# Point mutations in a nanobody against a Variovorax ferredoxin subunit

The starting design is a 123-residue nanobody (VHH) that sits with all three CDRs and part of its framework against the target, the ferredoxin subunit of a Variovorax non-heme iron oxygenase (possibly one domain of it). All structures and binding effects described here come from computation, not experiment.

Target: MTVRLCQWSDVLEGIPLRVVGPRSRQLAVFRVGEEVYVTEAACTHGRAWLTEGGQQGHHVHCPLHGGVFDVRTGASVSPPCTVALRTYRARVEAGFVNLAAEPTETR

Starting design: QVQLVESGGGLAKPGGSLRLSCVATGTIFGIWIMGWYRQAPGKDRELVAEIIGESFTQYADSVKGRFTISRDDAKNAVYLQMSDLKSEDTAVYYCNIDAPDPSSPYGEGIDYWGQGTRVTVSS

This is the structural model for those sequences.
């Protein structure tokens, strides 16, 4: 079963949307044209929400220290931050943004 | 092969303190999130605390101001300092580490879980 996050129409180009995901985690939803990307909303470098920092294309900026991440991979683009963002596979289906997978338990 | 080794549980009196430790062994890199969950008898497992990246912490309302989570990425370790313990804190505490799944083509993660360490708070 897929996890529904939000309506696709609520996700605006360049304006990330913060939503509640599995395990009550705060996720960020990004739109680039017809593409959707989902990451953890919490910045890995400091206590800030990435959805408050701005988006330019596939790059999101942390509002606290100016760290930049690529939303496609979670990779840090800006050198002081070395911890990548957690990313989630997502698709737009029937007008909703849905997660394709959830974090799995390991043995 | 990654394994989480927990320690620091045990018996405490109300108002007392314990420090839980969890260290990941094996090859693991790029850890996103570290956390502690707990499960009391007859109840569902619940989040106690998590730390996302370097310093973004979140806590269950019932432990705010009493518990502190921290992480040490050089050791792949996460800690839970528990203070002002109450009988309601009695549970098995589980370490959780969320890291990239190296086999995932889409950047998905694997959750690693410890076996649990028992904390008992009684007078």
């Amino acid at each position: 079963m897929t996890v529904r996050l939000c309506q696709w129409s609520d996700v605006l180009e360049g304006i990330p949307l913060r939503v509640v995901g599995p395990r009550s985690r705060q996720l960020a939803v990004f739109r680039v044209g017809e593409e959707v990307y989902v990451t953890e909303a919490a910045c890995t470098h400091g206590r800030a929400w990435l959805t408050e920092g701005g988006q330019q294309g596939h790059h999101v900026h942390c509002p606290l220290h100016g760290g930049v991440f690529d939303v496609r991979t979670g990779a840090s683009v800006s050198p002081p931050c070395t911890v990548a963002l957690r990313t989630y596979r997502a698709r737009v289906e029937a007008g909703f943004v849905n997660l394709a997978a959830e974090p799995t338990e390991t043995r | 092969q990654v394994q989480l080794v927990e320690s620091g549980g045990g018996l405490a009196k109300p108002g007392g303190s314990l420090r839980l430790s969890c260290v990941a062994t094996g090859t693991i890199f790029g850890i996103w999130i570290m956390g502690w969950y707990r499960q009391a008898p007859g109840k569902d497992r619940e989040l106690v605390a998590e730390i996302i990246g370097e310093s973004f912490t979140q806590y269950a309302d019932s432990v705010k101001g009493r518990f502190t989570i921290s992480r040490d990425d050089a050791k792949n370790a996460v800690y839970l300092q528990m203070s002002d313990l109450k009988s309601e804190d009695t549970a098995v505490y589980y370490c959780n580490i969320d890291a990239p799944d190296p086999s995932s083509p889409y950047g998905e993660g694997i959750d690693y879980w410890g076996q649990g360490t028992r904390v008992t708070v009684s007078s």

Numbering is sequential along each chain rather than by an antibody scheme. In CDR1, W32 lies against target L85 and R86. CDR2 covers the target loop from A42 to W49, and its E50 pairs with target R25. CDR3 carries D98, E108 and D111, which form salt bridges to target arginines. Each mutant is compared with the working design, the best obtained up to that point.

## 1. D98H

D98H is predicted to diminish binding sharply. The CDR3 aspartate forms salt bridges with target R25 and R86, which a mostly neutral histidine cannot replace. The mutant has no reliable pose, plausibly because that charge pairing is lost.

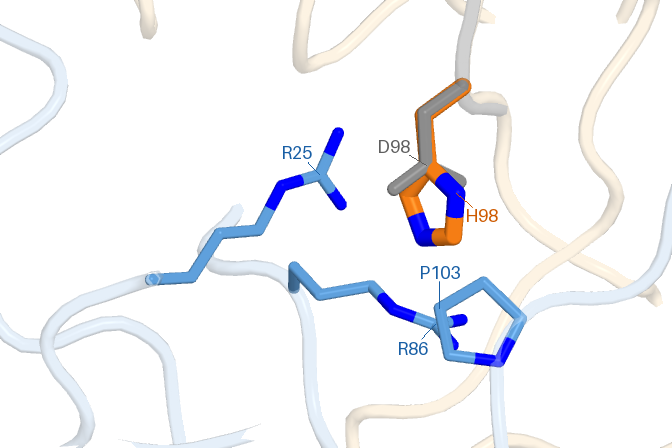
D98H overlaid on the earlier pose near target R25, R86 and P103, with the old side chain gray, the new one orange and target residues blue. These views use one predicted model apiece and draw its polar contacts as dashes; a bond that most other predictions lack is treated as absent in the text.

## 2. N96K

With N96K, the modelled interface deteriorates severely. N96, in CDR3, only grazes target R23 and R25. The mutant cannot be placed with confidence, perhaps because lysine brings positive charge up to these arginines.

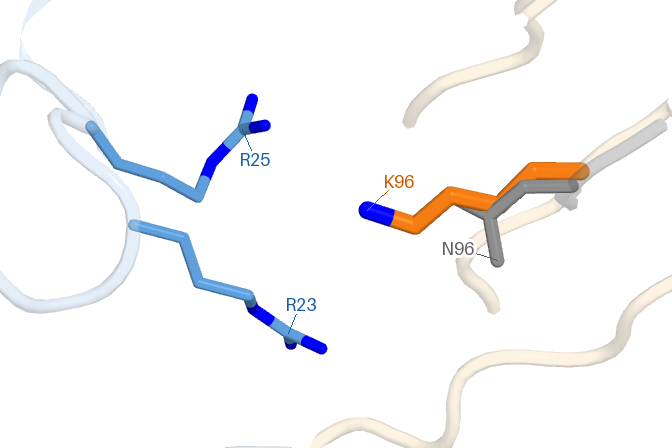
N96K with target R23 and R25.

## 3. I52K

Predicted binding is essentially unchanged by I52K. This CDR2 position trades contact with target A42 for a salt bridge to target E40. Losses elsewhere, including binder contacts with target H45 and T106, may offset the new pair. The mutation is not kept.

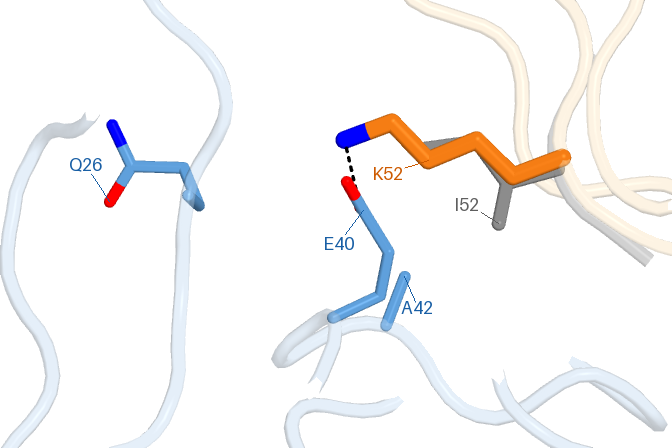
I52K with target Q26, E40 and A42.

## 4. G109S

G109S reduces predicted binding. The CDR3 glycine makes only marginal contact with target R86 and T104, and the mutant's placement is uncertain. The loop may need glycine's flexibility or small size, though the contacts do not establish this.

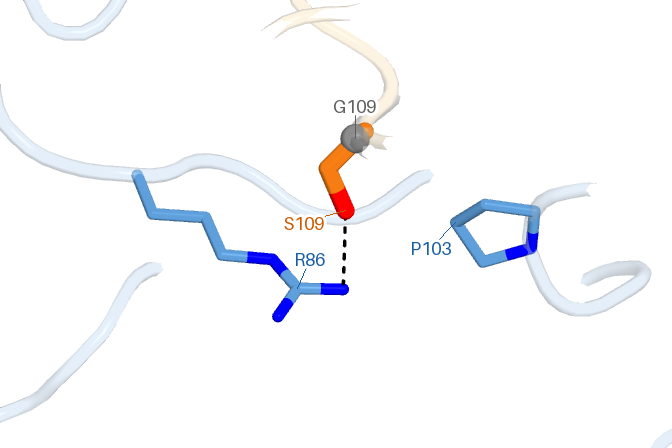
G109S with target R86 and P103.

## 5. Y106R

Y106R leaves the modelled interface about as good as before. Like the tyrosine, the new CDR3 arginine rests against target R89, now with like charges close together. Nearby backbone hydrogen bonds rearrange without net benefit, and Y106 stays.

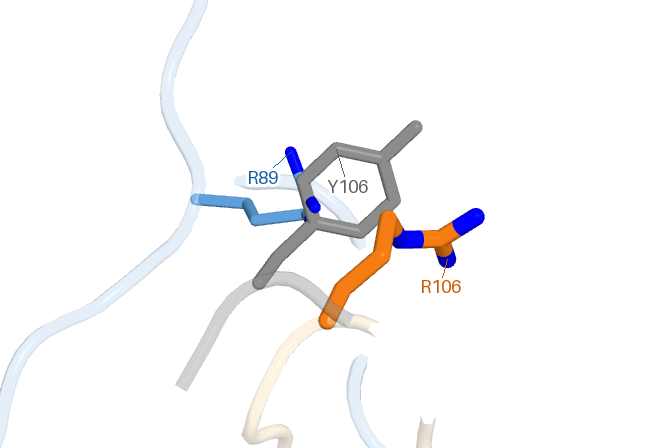
Y106R with target R89.

## 6. D98E

D98E is predicted to boost binding. Glutamate keeps the salt bridges to target R25 and R86 and also reaches target R23. Its extra methylene appears to suit this arginine cluster, despite approaching target E40 and costing hydrogen bonds to target A84, T87 and T106. The mutant becomes the working design.

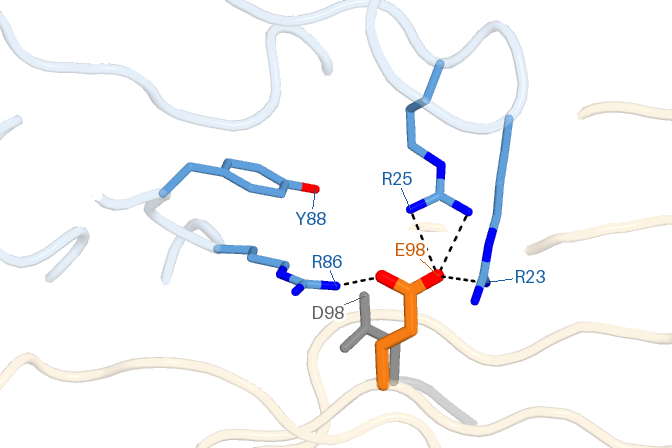
D98E with target R23, R25, R86 and Y88.

## 7. Y106M

Y106M makes no appreciable difference to predicted binding and is not adopted. Methionine lies along target R89 as tyrosine does. Together with Y106R, this suggests that the contact does not require an aromatic ring.

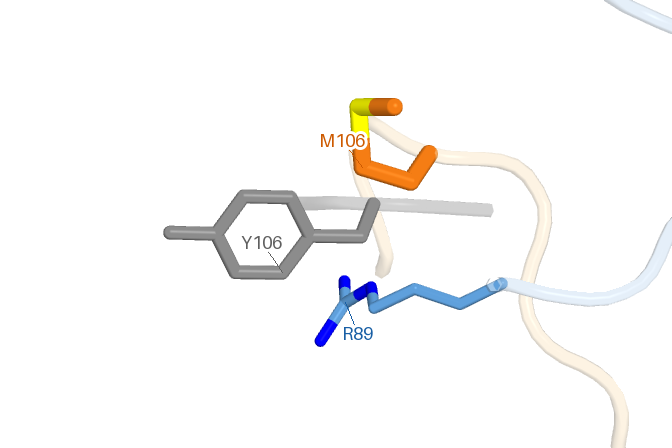
Y106M with target R89.

## 8. Y112L

Predicted binding holds steady with Y112L. The CDR3 tyrosine touches target T106, whereas leucine finds no consistent partner, so that contact seems dispensable. The working design retains Y112.

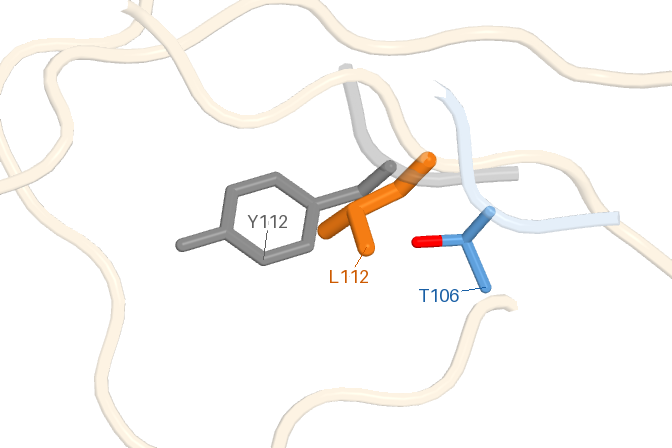
Y112L with target T106.

## 9. G53N

The modelled interface deteriorates greatly with G53N. G53, in CDR2, brushes target T44 and V83, and the mutant adopts no dependable pose. An added side chain may crowd the target loop or disturb the CDR2 turn.

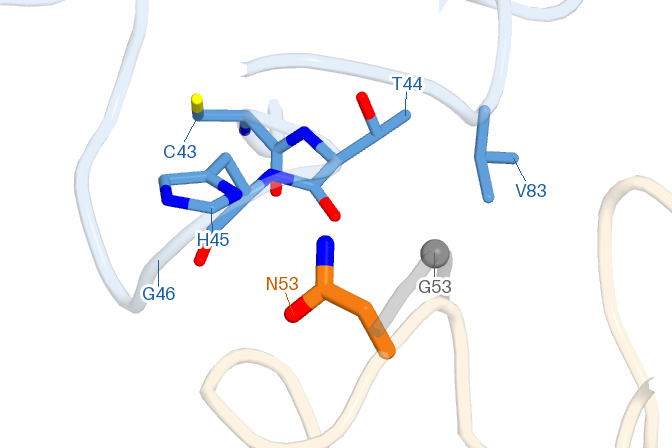
G53N overlaid on the earlier pose near target C43, T44, H45, G46 and V83.

## 10. D111E

D111E strongly reduces predicted binding. The CDR3 aspartate forms a salt bridge with target R23, while the glutamate mutant cannot be docked reliably. Since charge is conserved, geometry is the likely cause: the lengthening that helps at position 98 does not transfer here.

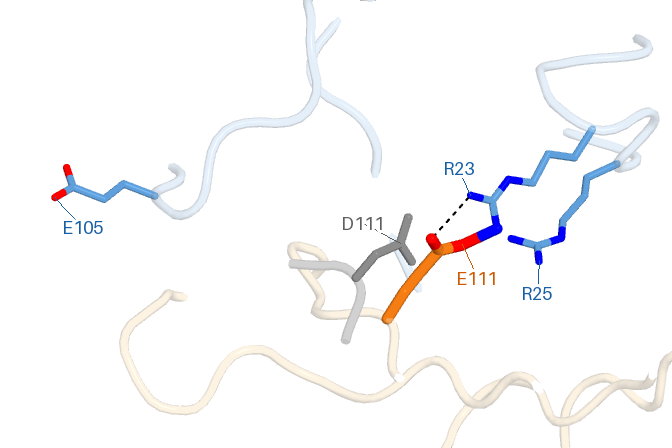
D111E with target R23, R25 and E105.

## 11. E54Y

E54Y is predicted to diminish binding. In CDR2, tyrosine preserves the backbone hydrogen bond to target T44 and a hydrogen bond to target T82, and adds contact with target H45 and V83. These contacts do not explain the decline, and E54 stays.

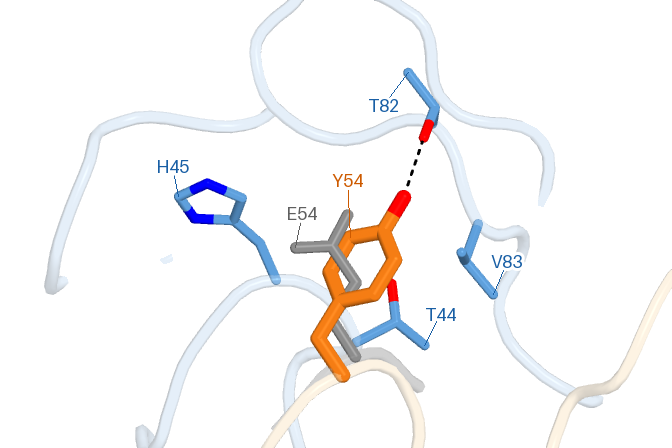
E54Y with target T44, H45, T82 and V83.

## 12. F56Y

Predicted binding is reduced by F56Y. The CDR2 phenylalanine nestles among target A42, R47, A48 and W49, but the mutant's pose is uncertain. This largely nonpolar patch may lack room or a partner for the added hydroxyl.

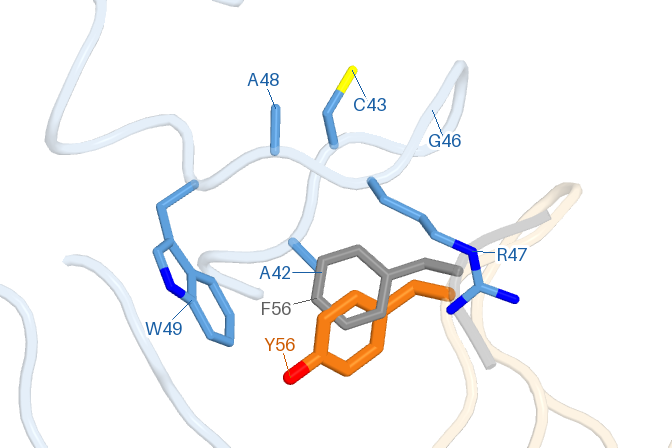
F56Y with target A42, C43, G46, R47, A48 and W49.

## 13. F56Q

F56Q causes a large fall in predicted binding, and no trustworthy pose emerges. A polar amide probably cannot replace the flat, hydrophobic face that phenylalanine presents to target A42, A48 and W49.

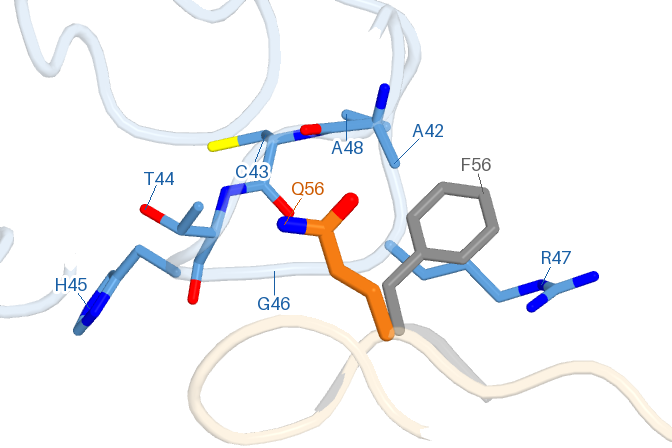
F56Q overlaid on the earlier pose near the target stretch from A42 to A48.

## 14. F56K

The modelled interface deteriorates sharply with F56K, again without a well-defined pose. Lysine removes the ring and could place positive charge near target R47. Each substitution here adds polarity and fares worse, suggesting that the patch favors a nonpolar side chain.

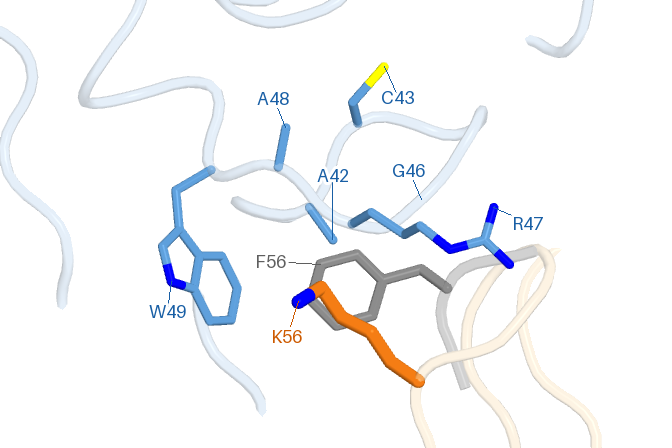
F56K with target A42, C43, G46, R47, A48 and W49.

## 15. W32R

With W32R, the modelled interface improves. Tryptophan contacts target L85 and R86, whereas the CDR1 arginine extends along target V83 through R86 and hydrogen-bonds to the L85 backbone. Binder Y37 also gains contact with target R23, and binder Y106 gains a backbone hydrogen bond to target T87.

These gains apparently outweigh the like charge near target R86 and the loss of binder E98's salt bridges to target R23 and R25. The working design is now W32R/D98E.

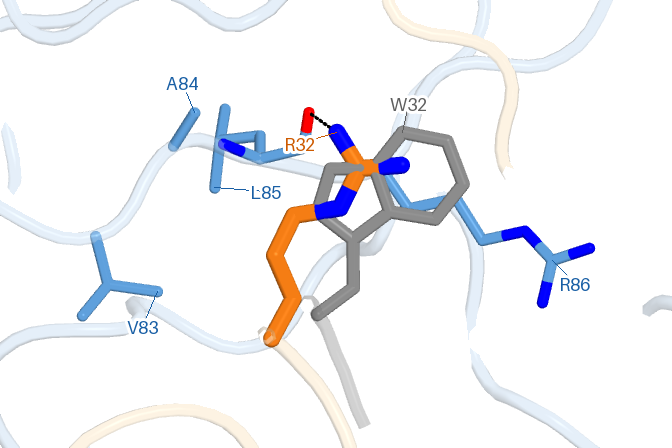
W32R with target V83, A84, L85 and R86.

## 16. E50I

Predicted binding is improved by E50I. The CDR2 position gives up its salt bridge to target R25 and makes nonpolar contact with that residue instead. In the framework, binder L47 now meets target S24, and binder Y37 hydrogen-bonds to the target R23 backbone. Binder I33 also reaches target R86.

A closer fit, without the cost of burying a carboxylate, may be worth more than the ion pair. E50I joins the working design.

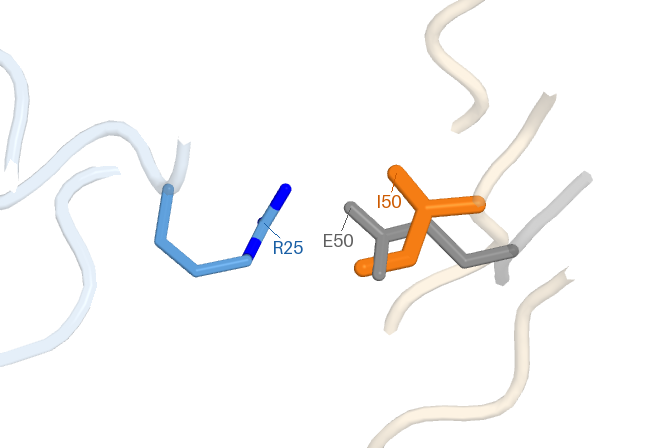
E50I with target R25.

## 17. R32I

R32I is predicted to diminish binding greatly. Isoleucine still touches target R86 but loses arginine's contacts with target V83 and L85, including the hydrogen bond. The binder I33, Y37 and L47 interactions gained with E50I also disappear, and the return of E98's salt bridges to target R23 and R25 does not compensate. A short, branched side chain probably lacks the reach that both tryptophan and arginine provide. R32 stays.

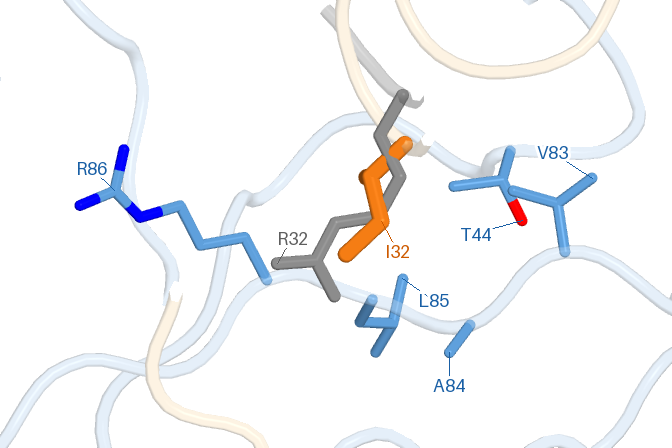
R32I with target T44, V83, A84, L85 and R86.

## Final design and target preferences

The best design is W32R/E50I/D98E. Its predicted binding is much improved over the start, although the modelled interface carries only moderate confidence.

Final design: QVQLVESGGGLAKPGGSLRLSCVATGTIFGIRIMGWYRQAPGKDRELVAIIIGESFTQYADSVKGRFTISRDDAKNAVYLQMSDLKSEDTAVYYCNIEAPDPSSPYGEGIDYWGQGTRVTVSS

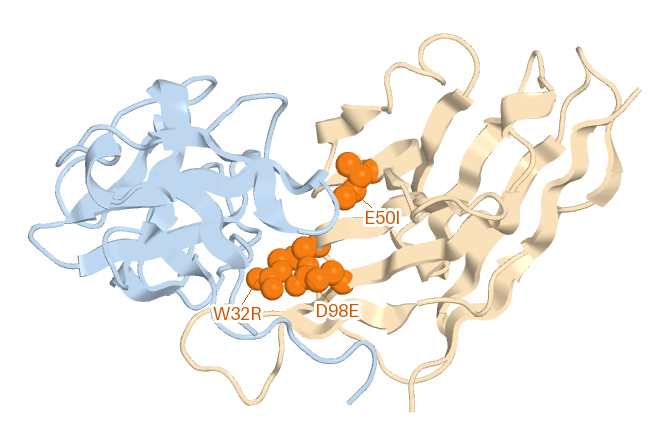
The final complex, with the target pale blue, the binder pale orange and the side chains changed by W32R/E50I/D98E as orange spheres.

The predictions favor acidic CDR3 side chains of the right length against the target's arginines. Glutamate is preferred at binder position 98 and aspartate at 111; in the final design both pair with target R86, and D111 also pairs with R23. At binder position 32, they favor a long side chain that follows target V83 to R86 and can donate a hydrogen bond to the backbone, with arginine the best tested. Nonpolar contact suits binder positions 50 and 56: isoleucine against target R25, and phenylalanine against target A42, R47, A48 and W49.

Binder positions 52, 106 and 112 tolerate the substitutions tested, without gain. The predictions argue against replacing the binder's glycines at 53 and 109, adding polarity at 56, or using isoleucine at 32, tyrosine at 54, lysine at 96, histidine at 98 or glutamate at 111. An extra salt bridge does not by itself ensure better predicted binding to this target, where fit appears to matter alongside charge.